Mutating a helical minibinder against an Acinetobacter SinR family protein

The starting design was an 80-residue minibinder that lay against a SinR family protein from Acinetobacter through the end of its first helix, the following loop and its third helix.

Target sequence, possibly one domain of the protein: MAVYSITYDLIKTKDYEKLFKGIELISGGNWARPTASQWLISSTKTSAQVRDYLLGCIDTDDKLFVVEIKPDTWASWNISKNVESWFLKPSI

Starting design: SLRELARWAEGQTGNFPAMNLAQAQQRLAEAQELLRVADEEGDPDDDDTRQYRAMARFLIERAQERIRELRASGGSSANQ

Backbone model:
């Protein structure tokens, strides 16, 4: 299991609902939203596999960035307790 | 207000499988309120309003699916 941060800029069509559904599907429903423009997911896929899947949810002009986040190396300020609890869950 | 509901939507997680019926119904009502307020107060040409409406619709669908799952497991006892 790895944790990824997903960020994006939708340019023309801006079909956010399609992208949100894609993120839920690739994460198996294991996601959190620390900010309005960021999703965290837990997945057994690689970052490239996550990117490739989500490319089907966006247009060619859109921007997408997927990066793995190490447990226990993050810091936050003014983030909801639900999201903090999600990220603090043990992977055991 | 739309700002308050948008902030609520930022704090969401994918905890729908852990929800009981009351929790799922409450999440549905909150997501429906976000959609209603975004439609009434939001500028339809504003990208933030489009994102709020999309998030509301996404959460409504997920909450409705969870409610259907819970009602099916609780009400489907004829052969069990």
């Amino acid at each position: 299991m790895a944790v990824y941060s997903i960020t994006y800029d939708l340019i023309k069509t801006k079909d956010y609902e399609k992208l949100f559904k894609g993120i839920e599907l690739i994460s198996g429903g294991n996601w959190a939203r620390p900010t309005a423009s960021q999703w965290l997911i837990s997945s057994t896929k690689t970052s490239a596999q996550v990117r490739d899947y989500l490319l089907g949810c966006i247009d060619t002009d859109d921007k997408l960035f997927v990066v793995e986040i190490k447990p226990d190396t993050w810091a936050s300020w003014n983030i909801s307790k639900n999201v903090e609890s999600w990220f603090l869950k043990p992977s055991i | 207000s739309l700002r308050e509901l948008a902030r609520w939507a930022e704090g969401q997680t994918g905890n729908f499988p852990a929800m009981n019926l009351a929790q799922a119904q409450q999440r549905l009502a909150e997501a429906q309120e976000l959609l209603r307020v975004a439609d009434e107060e939001g500028d339809p040409d504003d990208d933030d309003t489009r994102q709020y409406r999309a998030m509301a619709r996404f959460l409504i669908e997920r909450a409705q699916e969870r409610i259907r799952e819970l009602r099916a497991s609780g009400g489907s006892s004829a052969n069990q």

The binder's loop formed backbone hydrogen bonds with target Trp31 and Arg33. Along helix 3, binder Met55 and Phe58 met an aromatic patch around target Phe20 and Trp39, while binder Asp47, Glu61 and Arg62 formed salt bridges with target Lys14, Lys21 and Glu24, respectively. All structures and binding effects described here came from computation rather than experiment. Each design was made by mutating the best binder so far, called the parent sequence, and was compared with it.

1. R57F replaced a helix 3 arginine that rested against target Glu17. Predicted binding was essentially unchanged, and the parent sequence was kept. The phenylalanine only grazed Glu17, suggesting that the arginine had contributed little despite its complementary charge.

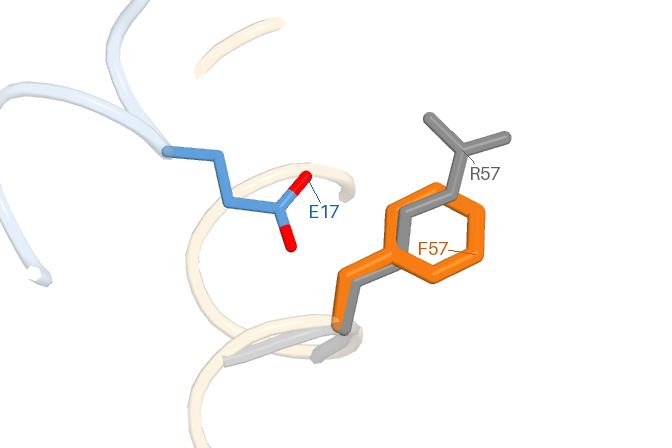
R57F beside target Glu17, with the old side chain in gray, the new one in orange and the target in blue. Here and below, any dashes link polar atoms that lie close in one sampled model; only those that persist from model to model count as bonds in the text.

2. Q51D+L59Q changed helix 3, where Gln51 lay against target Tyr16 and Leu59 just reached target Trp31. The pair made no appreciable difference to predicted binding and was set aside. Binder Asp51 formed a salt bridge with target Arg33 and hydrogen bonds with target Tyr8 and the Ser37 backbone, while Gln59 remained peripheral. However, binder Ala9 lost its backbone hydrogen bond to target Arg33, and binder Asp47 lost its salt bridge. Gains and losses may have cancelled.

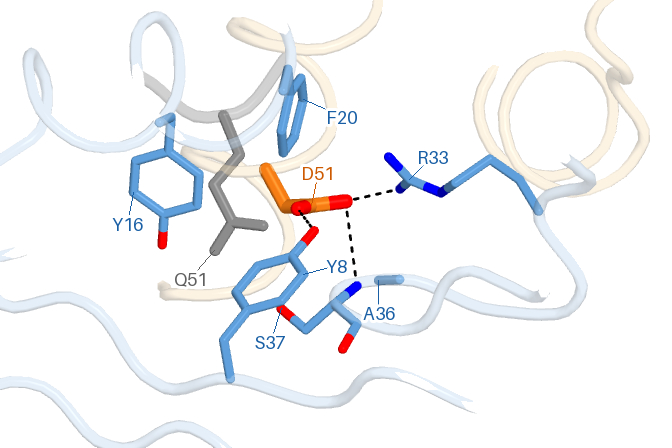
Q51D among target Tyr8, Tyr16, Arg33, Ala36 and Ser37.

3. Y52E+F58M removed two aromatic rings from helix 3. Tyr52 had no persistent target contact, whereas Phe58 touched target Phe20, Lys21, Glu24, Trp31 and Trp39. Predicted binding was improved, and this design became the parent sequence. Met58 kept those partners except Trp39, and Glu52 found no lasting partner in this model. New hydrogen bonds linked binder Gly11, Asn15 and Gln51 to target Ser80, Gly29 and Tyr8, respectively. A flexible methionine may have let the binder settle better, but the two mutations were not separated here.

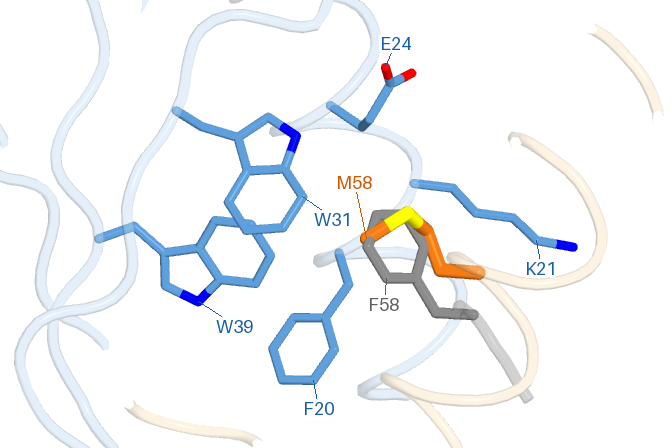
F58M with target Phe20, Lys21, Glu24, Trp31 and Trp39.

4. A54F enlarged a helix 3 alanine that sat against target Tyr16, Glu17 and Phe20. The design was predicted to bind more weakly and was dropped. Phe54 touched Glu17 and Phe20 but not Tyr16, and binder Asp47 lost both its salt bridge to target Lys14 and its hold on Tyr16. The ring probably wedged this part of the helix away from the target.

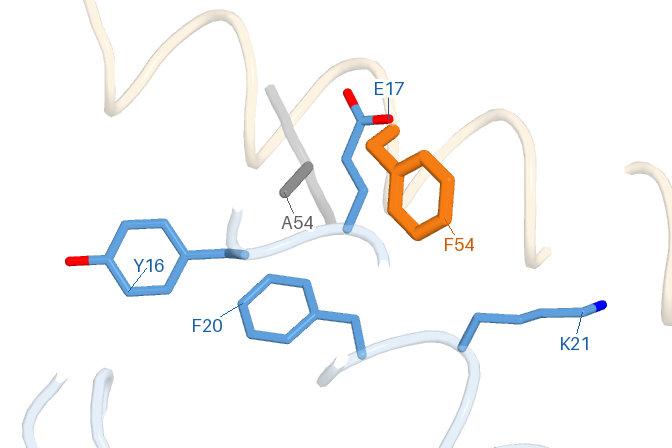
A54F facing target Tyr16, Glu17, Phe20 and Lys21.

5. E10Q+E65R replaced two glutamates: Glu10 in helix 1 touched target Thr35, and Glu65 in helix 3 had no regular partner. The predicted effect was positive, and both mutations entered the parent sequence. Gln10 contacted target Thr35 and Ala36, while Arg65 formed a salt bridge with target Glu24. Exchanging an acid for a base near Glu24 plausibly improved the charge match, although the neutral glutamine may also have helped.

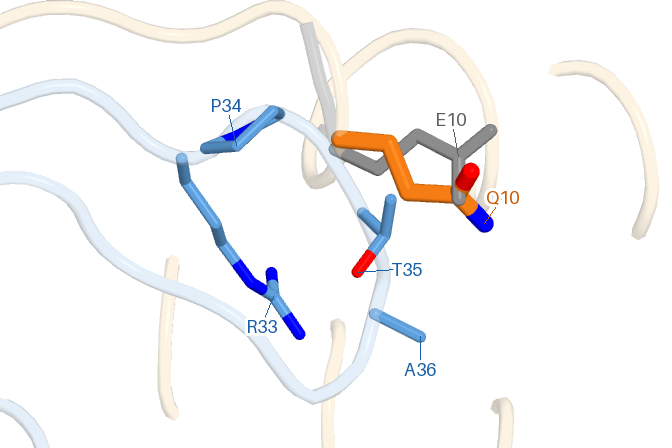
E10Q alongside target Arg33, Pro34, Thr35 and Ala36.

6. N15H+F16G altered the loop, where Asn15 shared a backbone hydrogen bond with target Gly29 and Phe16 brushed target Gly29 and Trp31. Predicted binding was reduced, so neither mutation was retained. His15 preserved the backbone bond and reached target Trp86, but Gly16 made only faint contact, and binder Pro17 left Gly29. Glycine may have made the loop too mobile, though the histidine could share responsibility.

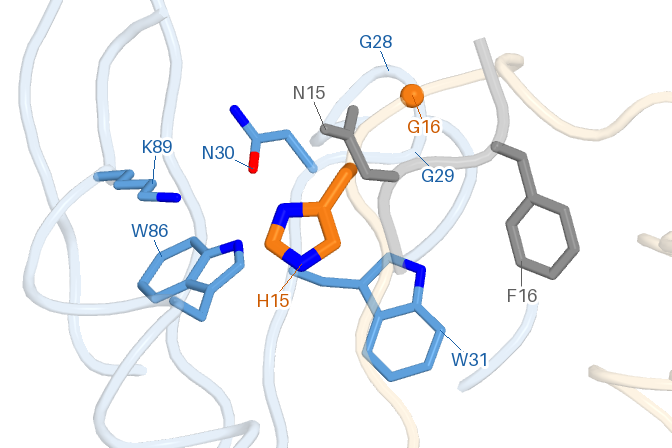
N15H+F16G near target Gly29, Asn30, Trp31 and Trp86.

7. F16W+Q51F changed the same lightly engaged loop phenylalanine together with Gln51, which now hydrogen-bonded to target Tyr8 and Arg33 and touched Tyr16. The predicted effect was strongly negative, and the parent sequence stood. Trp16 gained a backbone hydrogen bond with target Gly29. Phe51 met target Tyr16, Phe20, Arg33 and Ala36 without the glutamine's hydrogen bonds, and binder Gln10 lost contact with target Thr35 and Ala36. The added aromatic surface apparently could not repay these losses.

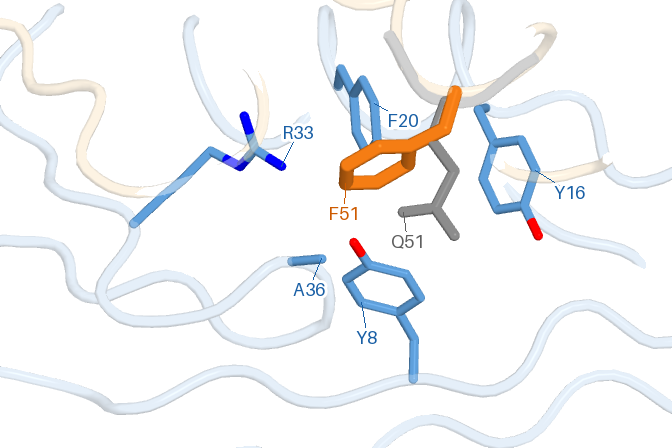
Q51F surrounded by target Tyr8, Tyr16, Phe20, Arg33 and Ala36.

8. Q10E+Q51E put acids in place of Gln10, which adjoined target Thr35 and Ala36, and Gln51, which engaged target Tyr8, Tyr16 and Arg33. This design was predicted to bind much more weakly and was discarded. Glu51 kept the Tyr8 hydrogen bond and formed a salt bridge with Arg33, while Glu10 retained only Ala36. Removing water from charged groups is costly, and that cost may have outweighed the new salt bridge.

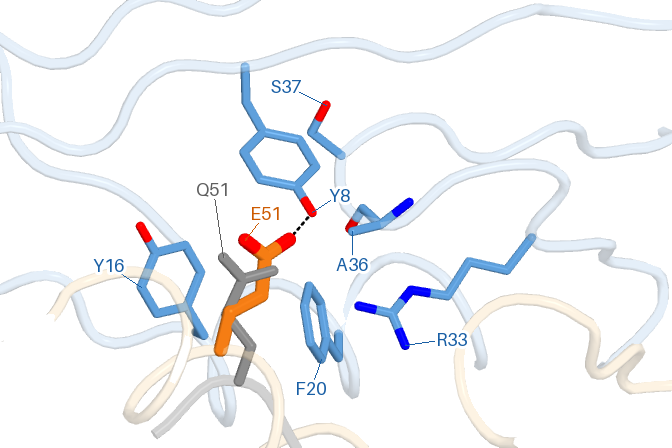
Q51E with target Tyr8, Tyr16, Phe20 and Arg33.

9. A54G removed the methyl group that helix 3 presented to target Tyr16, Glu17 and Phe20. The design was predicted to bind more tightly and became the parent sequence. Gly54 scarcely touched those residues, binder Glu61 gained close contact with target Lys21, and binder Asn15 lost its backbone bond to target Gly29. The contacts did not clearly explain the gain. Glycine usually destabilizes a helix, but this result and A54F together suggested that space here was tight.

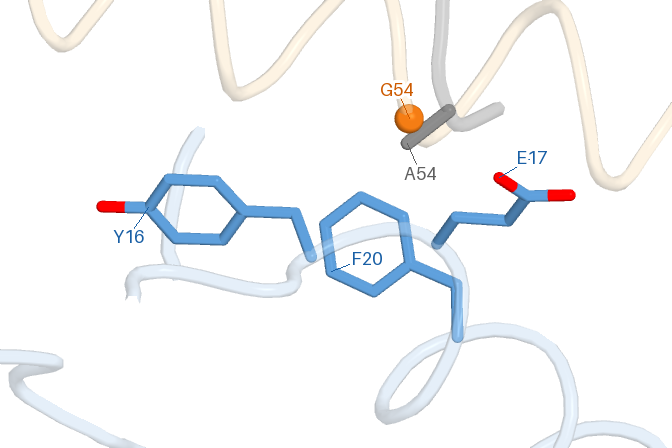
A54G opposite target Tyr16, Glu17 and Phe20.

10. A9L enlarged a helix 1 alanine that by now only skimmed target Arg33. Predicted binding was greatly reduced, and the alanine stayed. Leu9 made no sustained target contact. Binder Gln10 lost its contact with target Thr35 and its hydrogen bond to the Ala36 backbone, and binder Glu52 lost a salt bridge to Arg33 that was present in the parent sequence. The harm therefore seemed indirect, with the larger side chain disturbing nearby interactions.

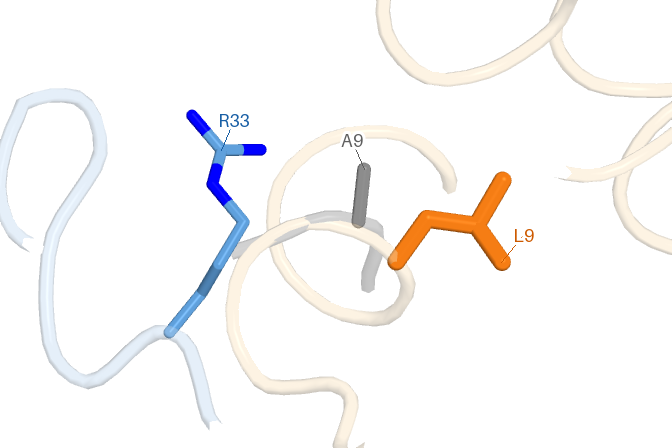
A9L near target Arg33.

11. G11L+Q51W added bulk at two sites. The backbone of Gly11, at the end of helix 1, hydrogen-bonded to target Arg33, Ser80 and Asn82, while Gln51 bonded to target Tyr8 and leaned on Tyr16. Much weaker binding was predicted, and the pair was rejected. Trp51 kept the Tyr8 bond and spread over more of the target, but Leu11 bonded only to Arg33, and binder Gln10 came away from target Thr35 and Ala36. Either large side chain could have displaced the end of helix 1.

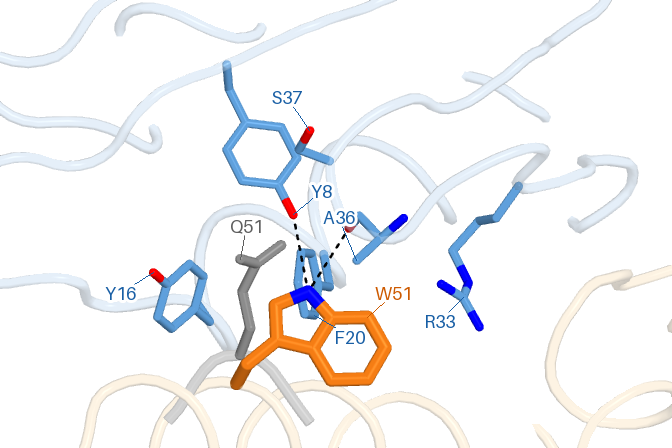
Q51W amid target Tyr8, Tyr16, Phe20, Arg33 and Ala36.

12. E52Y restored the starting tyrosine in place of the glutamate that now paired with target Arg33. The reversal had a large negative effect on predicted binding and was not adopted. Tyr52 found no stable partner, and binder Gln10 lost its hydrogen bond to target Ala36. This single mutation showed that Glu52 mattered in the current parent sequence, probably through its salt bridge, even though that contact had not been evident in design 3.

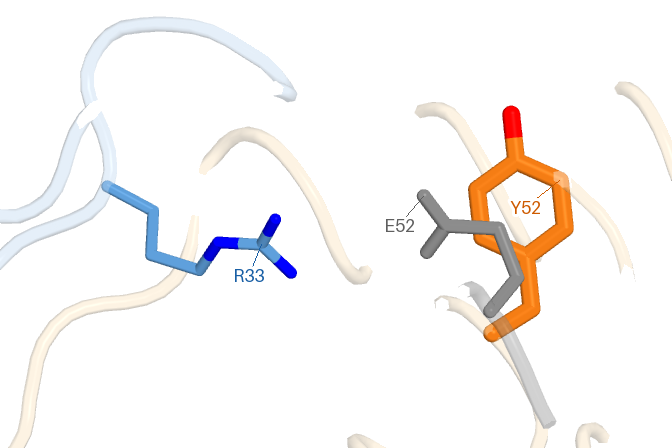
E52Y beside target Arg33.

13. T13P replaced the loop threonine nestled among target Ala32, Asn82, Val83 and Trp86. Predicted binding was sharply reduced, and threonine was retained. Pro13 made no consistent contact, the binder shifted on the target, and binder residues 10 to 12 each lost an interaction. Proline restricts the backbone and lacks an amide hydrogen, so it probably could not support the loop shape that fitted this surface.

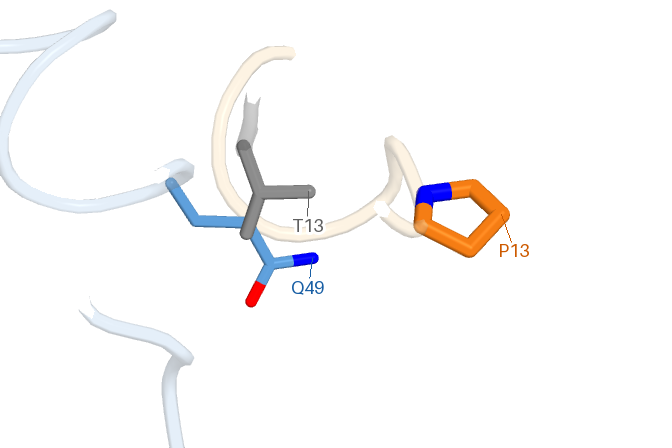
T13P with target Gln49, the old binder superimposed on the new pose.

14. A9E introduced an acid at the helix 1 alanine that lightly touched target Arg33. The design was predicted to bind far more weakly and was not pursued. Glu9 formed no lasting pair with the arginine. As with A9L, binder Glu52 lost its salt bridge and binder Gln10 its hydrogen bond to target Ala36. Similar damage from a hydrophobic and a charged residue pointed to size as the likely problem.

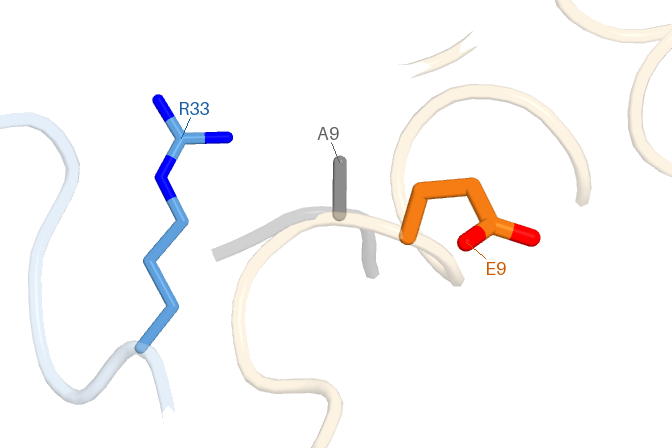
A9E shown with target Arg33.

15. Q51Y exchanged only the glutamine that hydrogen-bonded to target Tyr8 and touched Tyr16. The predicted effect was strongly negative, leaving the parent sequence in place. Tyr51 lay against target Tyr16, Phe20 and Ala36 but did not bond to Tyr8. Its hydroxyl sits at the far end of a rigid ring and presumably could not take the place of the glutamine amide.

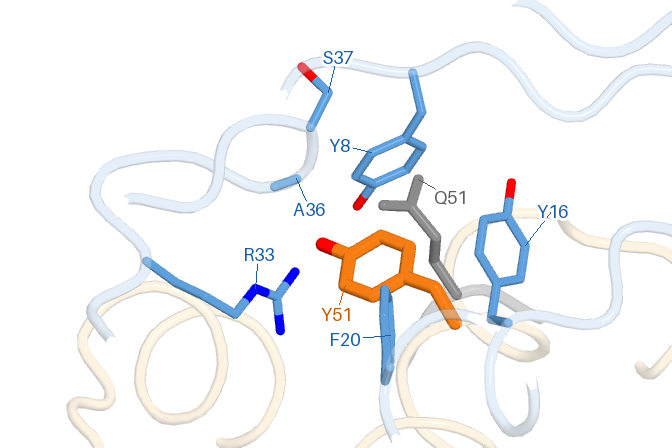
Q51Y among target Tyr8, Tyr16, Phe20 and Ala36.

16. Q51H placed a smaller, polar ring at the same site beside target Tyr8 and Tyr16. Predicted binding was reduced, though less than with tyrosine, and glutamine was kept. His51 preserved the Tyr8 hydrogen bond, added another to the target Ala36 backbone and reached target Phe20. These contacts did not account for the loss, although a ring may fit less comfortably than a flexible amide.

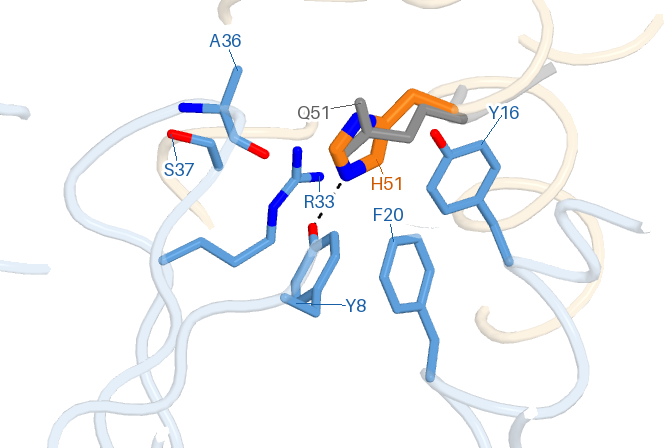
Q51H next to target Tyr8, Tyr16, Phe20 and Ala36.

17. Q10Y+D47F made two polar positions aromatic. Gln10 touched target Thr35 and hydrogen-bonded to the Ala36 backbone, while Asp47 in helix 3 formed a salt bridge with target Lys14 and a hydrogen bond with Tyr16. With predicted binding greatly reduced, the design was discarded. Tyr10 rested on target Arg33, Thr35 and Ala36, and Phe47 on Tyr16, but the polar bonds were gone. Their loss was a likely cause, though each mutation's share was unresolved.

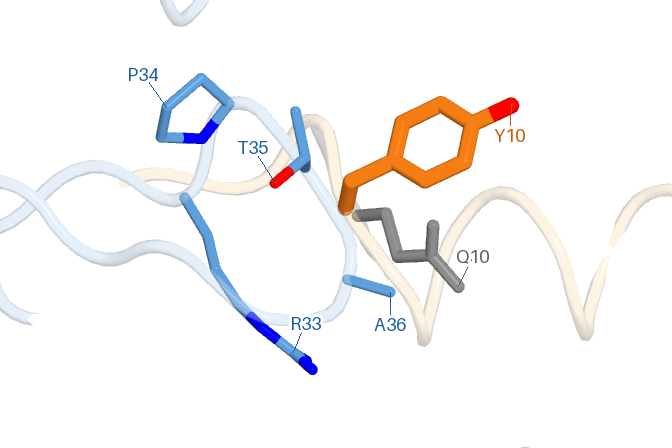
Q10Y against target Arg33, Pro34, Thr35 and Ala36.

18. Q51E, this time alone, gave a charge to the residue that met target Tyr8 and Tyr16 while hardly changing its shape. The predicted effect was negative, and the mutation was not kept. Glu51 held both partners, touched target Phe20 and formed a salt bridge with target Arg33. Partly burying an acid beside binder Glu52 may have cost more than the bridge returned. Aspartate had made the same bridge in design 2, on an earlier parent sequence and alongside L59Q, also without net benefit.

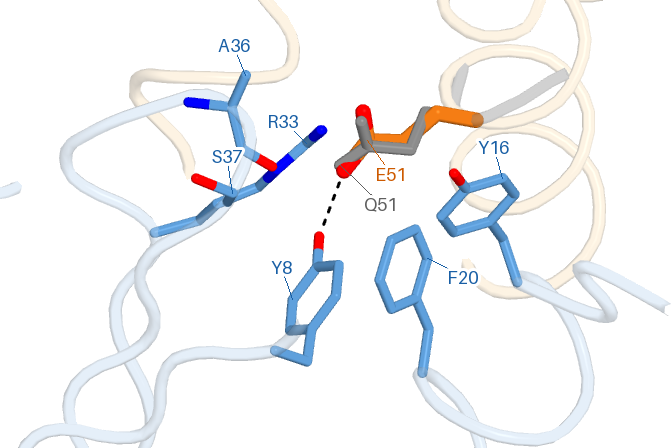
Q51E amid target Tyr8, Tyr16, Phe20 and Arg33.

The best sequence overall was design 9, which carried E10Q+Y52E+A54G+F58M+E65R. It was predicted to bind much more tightly than the starting design, and its interface was modelled with confidence.

Final design: SLRELARWAQGQTGNFPAMNLAQAQQRLAEAQELLRVADEEGDPDDDDTRQERGMARMLIERAQRRIRELRASGGSSANQ

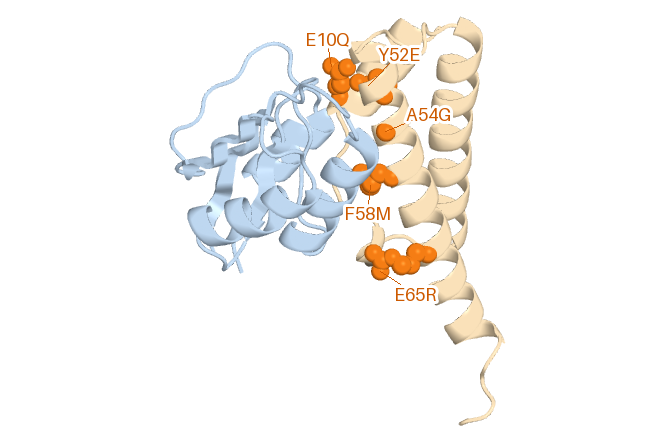
The whole final complex, with the target in pale blue, the binder in pale orange and the side chains that differ from the start as orange spheres.

The predictions favored a binder that held this target in two regions. In the first, binder Gly11, Gln12 and Gly14 paired backbone to backbone with target Trp31 and Arg33. Binder Thr13 fitted against target Ala32, Val83 and Trp86, and a neutral Gln10 bonded to target Ala36. This region fared best with a small alanine at binder position 9 and without proline at position 13.

In the second, helix 3 presented the hydrophobic Met55, Met58 and Leu59 to the patch formed by target Phe20, Trp31 and Trp39, with glycine preferred at binder position 54. Complementary charges surrounded this core: binder Asp47, Glu52 and Glu61 faced target Lys14, Arg33 and Lys21, respectively, and binder Arg62 and Arg65 faced target Glu24. Binder position 57 tolerated phenylalanine, while at position 51 nothing tried surpassed a flexible, neutral glutamine bonded to target Tyr8. The predictions disfavored added bulk at binder positions 9, 51 and 54, and the exchange of well-placed polar groups for aromatic rings, even when the rings touched more of the target.